# Designing a nanobody against the molybdopterin synthase sulfur carrier subunit

The target is the molybdopterin synthase sulfur carrier subunit from Planctomycetota.

Target sequence: MNIRVIISGRHYDQLGHVPGELSLEEGASVDEALGVIQAALPEGNRLPPSCLVAVSGQHLGTLASHQERTLTEGDELVVIAPVAGG

Starting nanobody, numbered sequentially like the target: EVQLVESGGGLVQAGGSLRLSCAASGFISSDNWRYWYRQAPGKEREWVAAILSGGNTAYADSVKGRFTISRDNSKNTVYLQMNSLKPEDTAVYYCNVIDASRWYSGDSYWGQGTQVTVSS

Co-folded model of the target and the binder:
Amino acid sequence: MNIRVIISGRHYDQLGHVPGELSLEEGASVDEALGVIQAALPEGNRLPPSCLVAVSGQHLGTLASHQERTLTEGDELVVIAPVAGG
Amino acid sequence: EVQLVESGGGLVQAGGSLRLSCAASGFISSDNWRYWYRQAPGKEREWVAAILSGGNTAYADSVKGRFTISRDNSKNTVYLQMNSLKPEDTAVYYCNVIDASRWYSGDSYWGQGTQVTVSS
Repeated sequence: MNIRVIISGRHYDQLGHVPGELSLEEGASVDEALGVIQAALPEGNRLPPSCLVAVSGQHLGTLASHQERTLTEGDELVVIAPVAGG
Repeated sequence: EVQLVESGGGLVQAGGSLRLSCAASGFISSDNWRYWYRQAPGKEREWVAAILSGGNTAYADSVKGRFTISRDNSKNTVYLQMNSLKPEDTAVYYCNVIDASRWYSGDSYWGQGTQVTVSS
């Protein structure tokens, strides 16, 4: 299945290496998709646990404490990284 | 203490195939994340492939359709089958384990790397 990925946040708008679309096996979880996104980030970049996570308009909470959800074909995963005070 | 040892690297001609292995020793819980990365000279290390804690696989666009990640739990070993190799696949390949049910909360372990060189 294919899902769309949007990472939003000021210093993350430079992350051209993260794919805007992921190909995952059917039944993959939001947390599995987030793990792939983290792996694809350029070295030295880590998503803060306070990132907001949403799937197809449904707010799930933060990266560290989001509600569990199974992904389906055409879902859009949105990660909103906070602007760190530094 | 988890120790990872990559093997299977070497010199291969373009269009050829190579299979990398990542053998783990020490305790790894049943919930873990397995990754392959690579680093070419003068470039940043980049992600290549993953087996996620649920068993699902994922691949970077540059290797999709050519590389296959797999594991053999009886040997505590992860493999990367690399087909249709190109000179741009030349790099040191590293395996990585995150030992936890959630990727951000686990201990991260890295191997020393294995050199893959693809000649034209």

Plausible as they may look, all structures and binding effects here are predictions, not measurements.

## 1. What does an acid do at position 56?

N56D, in the nanobody's CDR2, makes the modelled interaction much weaker. The asparagine lies against the target's E25, A28 and E32 and hydrogen-bonds to E32. The variant has no reliable pose, plausibly because those glutamates repel aspartate.

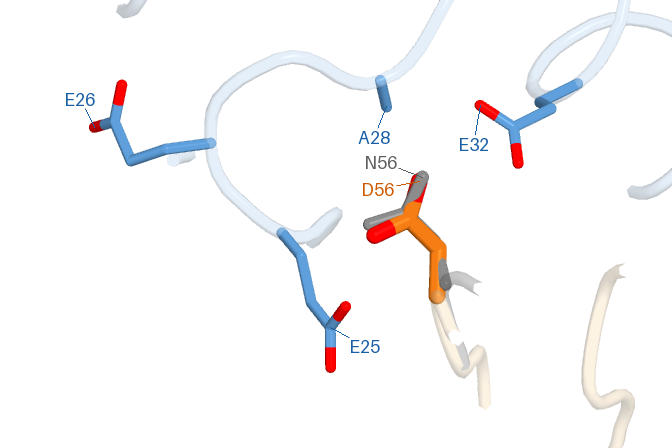
N56D overlaid on the earlier pose near target E25, E26, A28 and E32, with the old side chain gray, the new one orange and target residues blue. Only one of the repeated predictions is pictured each time, with dashes for its possible hydrogen bonds; some don't hold up in repeat predictions, and the text doesn't count them.

## 2. How does valine compare with arginine in CDR3?

With R102V, predicted affinity increases, and the mutation is kept. The arginine forms a salt bridge with target D31 and hydrogen bonds to H66 and the L63 backbone, whereas valine makes no lasting contact. Elsewhere, binder R45 and S53 gain backbone hydrogen bonds while L52 and G54 lose contacts, an exchange that does not clearly explain the gain.

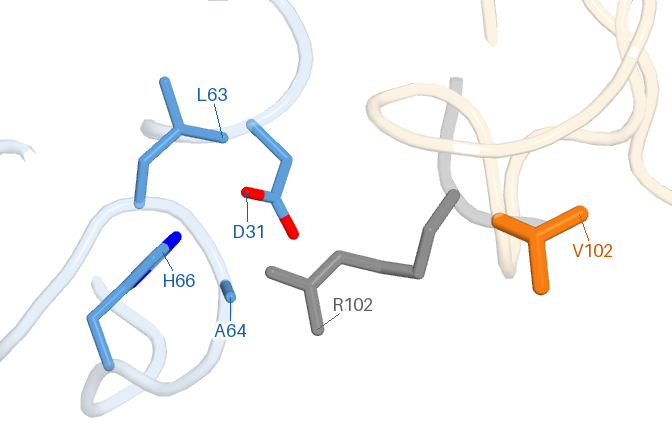
R102V beside target D31, L63, A64 and H66.

## 3. What happens with a larger ring at position 35?

Y35W, in CDR1, is computed to be unfavorable. Tryptophan still touches A39 on the target's helix and rests against G35, but loses tyrosine's hydrogen bond to the G35 backbone. Binder R45, S53 and N56 also lose contacts, suggesting that the bulkier ring unsettles the fit.

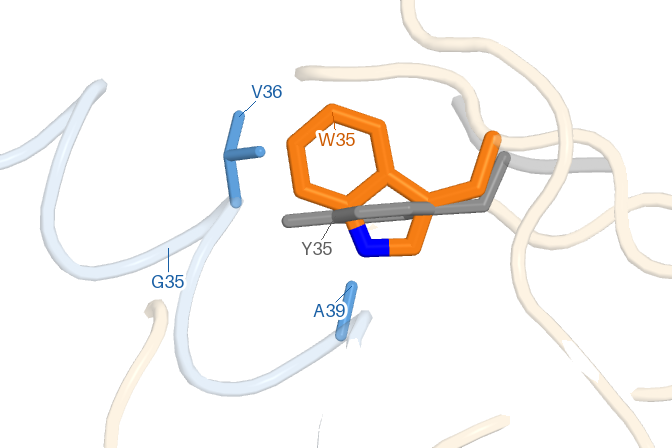
Y35W with target G35, V36 and A39.

## 4. And a smaller ring at position 103?

The modelled interface deteriorates sharply with W103F. This CDR3 tryptophan covers target D31, L34, G35, Q38 and L63 and hydrogen-bonds to D31. Phenylalanine, which yields no dependable pose, is smaller and has no hydrogen-bond donor in its ring; either difference could matter.

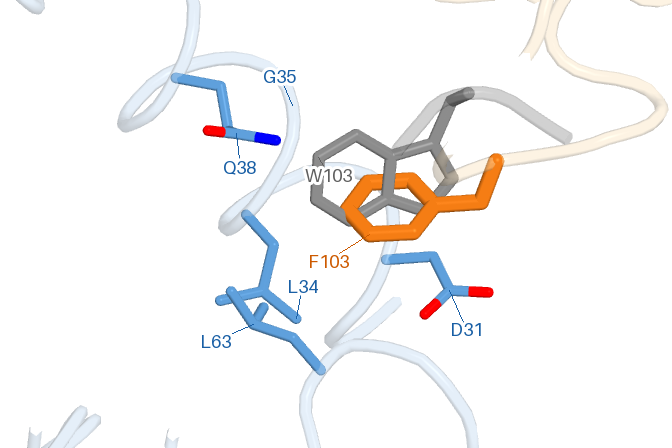
W103F among target D31, L34, G35, Q38 and L63.

## 5. What does a positive charge do at position 56?

N56R strengthens the modelled interaction and joins R102V in the best design so far. Asparagine's hydrogen bond to target E32 becomes a salt bridge, and arginine stretches along the loop at E25, G27 and A28. Binder T57 adds a backbone hydrogen bond to E25. Together with N56D, this suggests an acidic patch that rewards opposite charge.

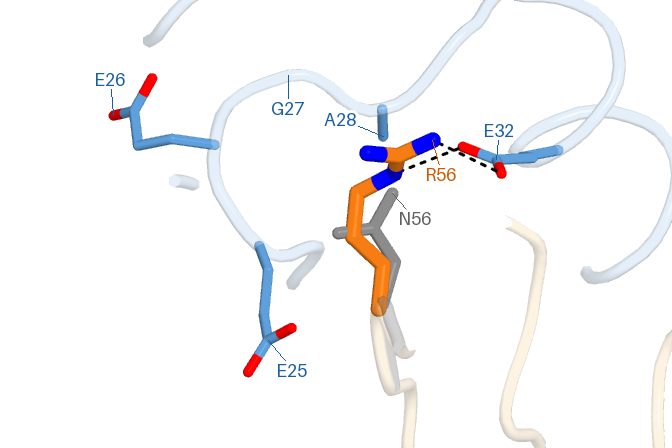
N56R near target E25, E26, G27, A28 and E32.

## 6. Does the side chain at position 105 matter?

The predicted effect of S105G, in CDR3, is negative. Serine only grazes target R46, and glycine makes no persistent contact. Binder R56 gains hydrogen bonds, but G106 loses its backbone bond to R46 and S53 its bond to E32. Glycine may leave the loop too flexible.

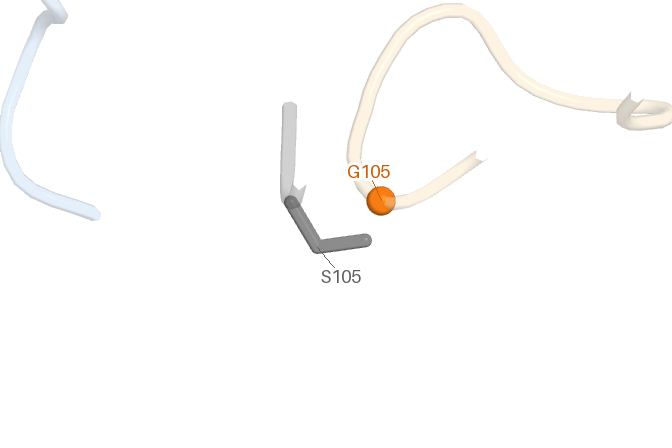
S105G, with no target residue near enough to draw.

## 7. How do histidine at 35 and tyrosine at 53 fare together?

Predicted affinity decreases greatly with Y35H and S53Y. Beforehand, Y35 hydrogen-bonds to the target's G35 backbone, and the backbone of S53, in CDR2, bonds to target E32. The variant cannot be placed reliably. Histidine may be too short or the new tyrosine too bulky, but their effects cannot be separated.

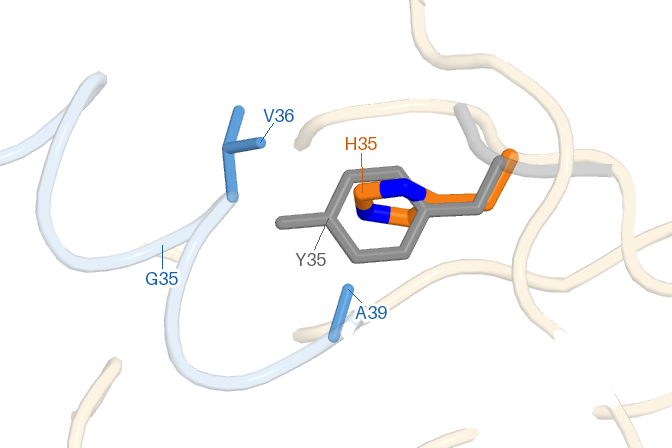
Y35H overlaid on the earlier pose beside target G35, V36 and A39.

## 8. What about aspartate at 55 and tryptophan at 104?

G55D and Y104W improve the modelled interface, and both are carried forward. CDR2 position 55 only brushes target E25 before and after, while CDR3's W104 lies against P49, L63 and A64 just as tyrosine does. S53 loses its bond to E32. A broader ring may cover the nonpolar patch better, though neither mutation can be credited alone.

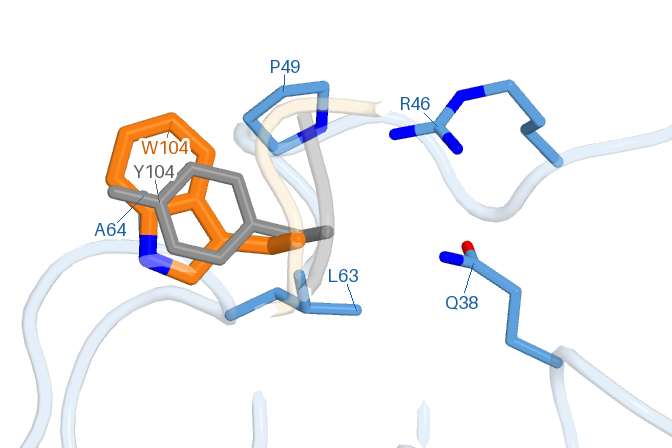
Y104W with target Q38, R46, P49, L63 and A64.

## 9. How does threonine behave at position 105?

S105T leaves predicted affinity essentially unchanged and is not adopted. Serine's glancing contact with target R46 becomes a backbone hydrogen bond, with no evident benefit.

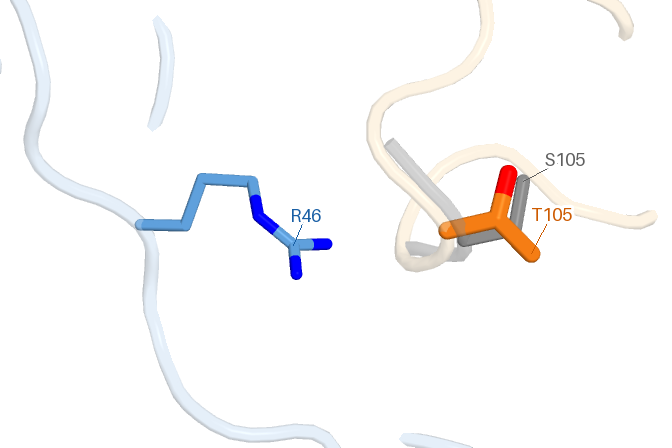
S105T next to target R46.

## 10. What follows from arginine at 53 and alanine at 103?

The modelled interaction gets weaker with S53R and W103A. R53 forms a salt bridge with target D31, but alanine reduces tryptophan's broad footprint to a faint touch on G35. Binder Y37 and L52 gain contacts, while E44, R45 and W104 lose some. The missing ring is a likely contributor, although the pairing leaves that uncertain.

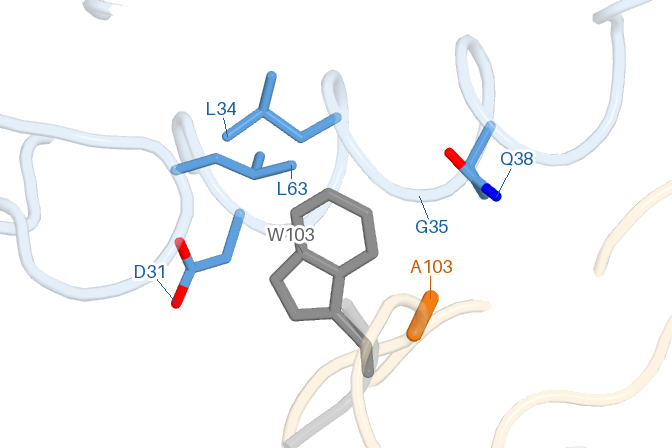
W103A among target D31, L34, G35, Q38 and L63.

## 11. What if threonine at 105 comes with glutamate at 107?

Together, S105T and D107E are computed to be roughly neutral. T105 again bonds to target R46 through its backbone, and neither acid at CDR3 position 107 engages the target. The best design so far stands.

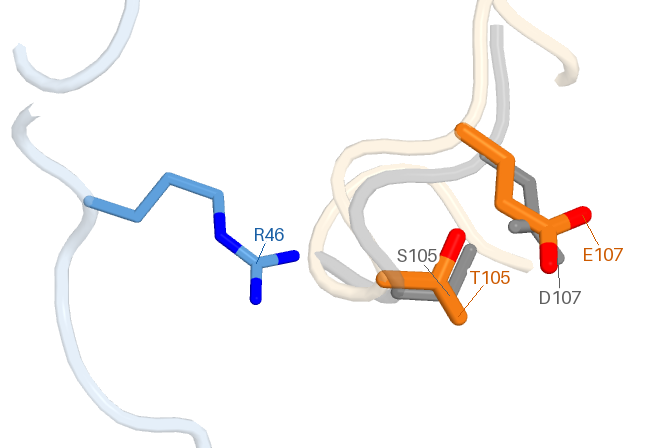
S105T and D107E, with target R46.

## 12. Does side-chain branching matter at position 52?

For L52I, in CDR2, the predicted effect is negative. Both residues rest against target E32, so the contacts offer no explanation. Isoleucine branches nearer the backbone and may fit less comfortably.

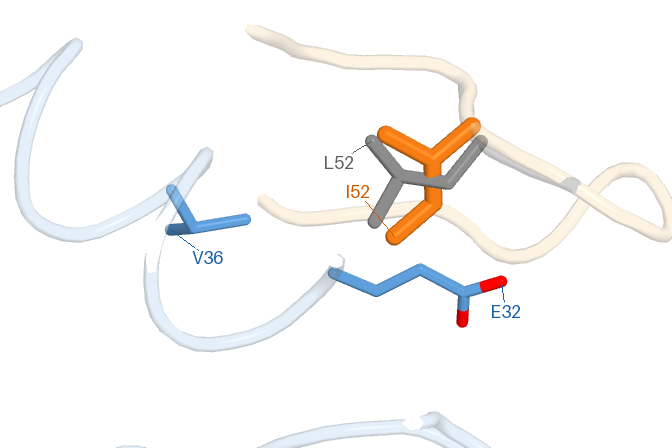
L52I beside target E32 and V36.

## 13. What does arginine at 102 do alongside threonine at 105?

V102R with S105T leaves the modelled interaction about as strong, and neither is kept. The arginine does not recover its earlier contacts, T105 bonds to target R46, and binder T57 loses its backbone bond to E25. Valine's earlier advantage may depend on the surrounding sequence.

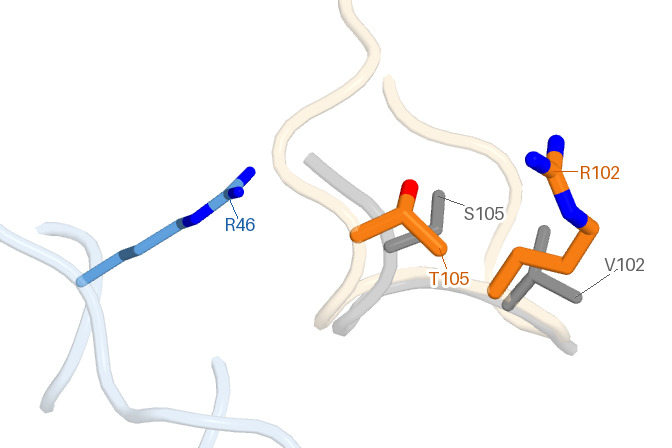
S105T and V102R, with target R46.

## 14. And arginine at 54 alongside threonine at 105?

The predicted effect of G54R and S105T is negligible, so both are set aside. Like glycine, the CDR2 arginine finds no stable partner. T105 bonds to target R46, binder Y37 meets A39 and S53 regains its bond to E32, without a net gain.

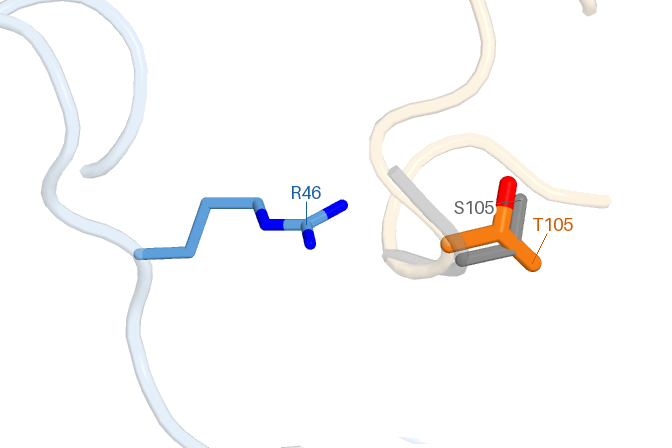
S105T and target R46.

## 15. How does lysine compare with tryptophan at position 33?

W33K, in CDR1, is computed to be strongly unfavorable. Tryptophan lies across target D31, E32 and G35, while lysine holds on to nothing despite the nearby acids. W103 gains a hydrogen bond, but binder Y35, E44 and R45 lose hydrogen bonds. This site appears to need a broad surface more than a charge.

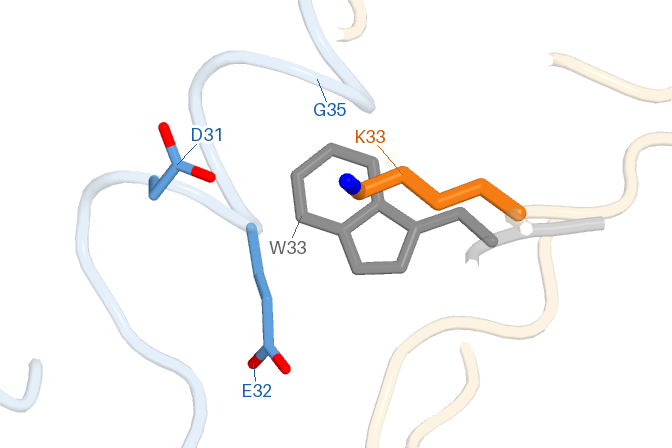
W33K facing target D31, E32 and G35.

## 16. What does arginine do at position 101?

Predicted affinity holds about level with S101R, which is not retained. Neither residue at this CDR3 position keeps contact with the target, so the charge apparently goes unused.

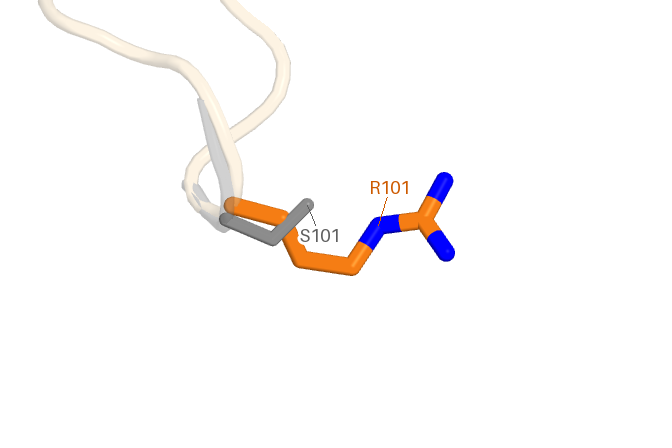
S101R, with no target residue within drawing range.

## 17. How does isoleucine fare at position 53?

With S53I, the modelled interface deteriorates. Serine's light touch on target E32 becomes a backbone hydrogen bond, but framework R45 loses its salt bridge to target E43. The larger side chain may shift the nanobody's seating.

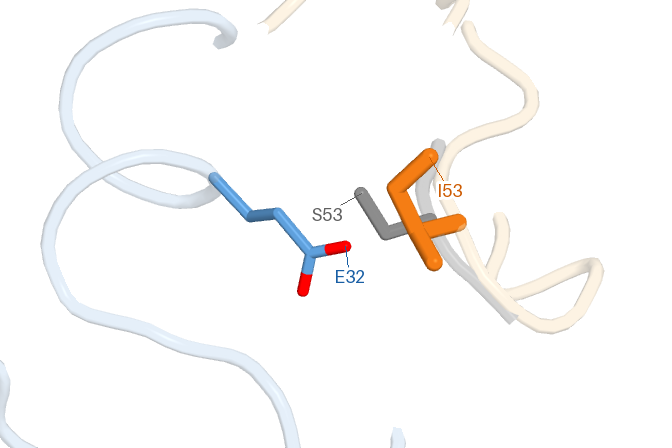
S53I beside target E32.

## The resulting design

The best design overall carries G55D, N56R, R102V and Y104W. Its modelled interaction is much stronger than the starting nanobody's, and its interface is predicted with confidence.

Final sequence: EVQLVESGGGLVQAGGSLRLSCAASGFISSDNWRYWYRQAPGKEREWVAAILSGDRTAYADSVKGRFTISRDNSKNTVYLQMNSLKPEDTAVYYCNVIDASVWWSGDSYWGQGTQVTVSS

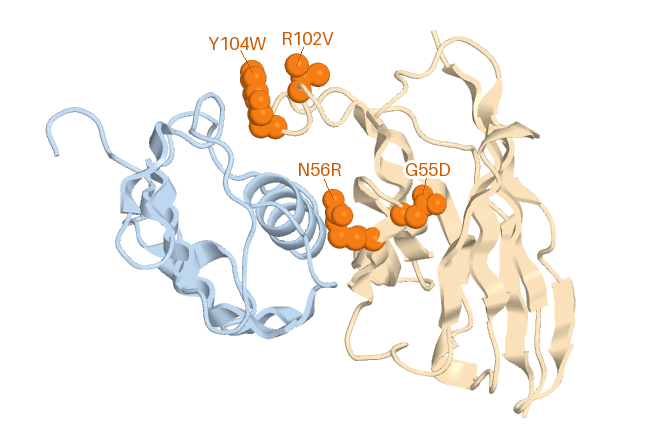
The final complex, with the target pale blue, the binder pale orange and the changed side chains as orange spheres.

## What this target wants from a binder

The predictions favor aromatic coverage of the target's helix. Binder W33 and W103 lie around G35, with W103 also hydrogen-bonding to D31, and Y35 bonds to the G35 backbone. Framework W47 covers V36, A39 and A40, flanked by L52 against E32 and A58 against V36. A large ring at 104 suits the target's P49, L63 and A64.

Charge is favored where it has a partner. Binder R56 pairs with target E32, supported by T57's hydrogen bonds to E25, and framework R45 pairs with E43. Arginines introduced at 54 and 101 find no partner and bring no predicted gain.

The models argue against an acid at 56, replacing the rings at 33, 35 or 103, isoleucine at 52, glycine at 105 and, more tentatively, bulky residues at 53. An extra hydrogen bond or salt bridge does not by itself predict stronger binding to this target.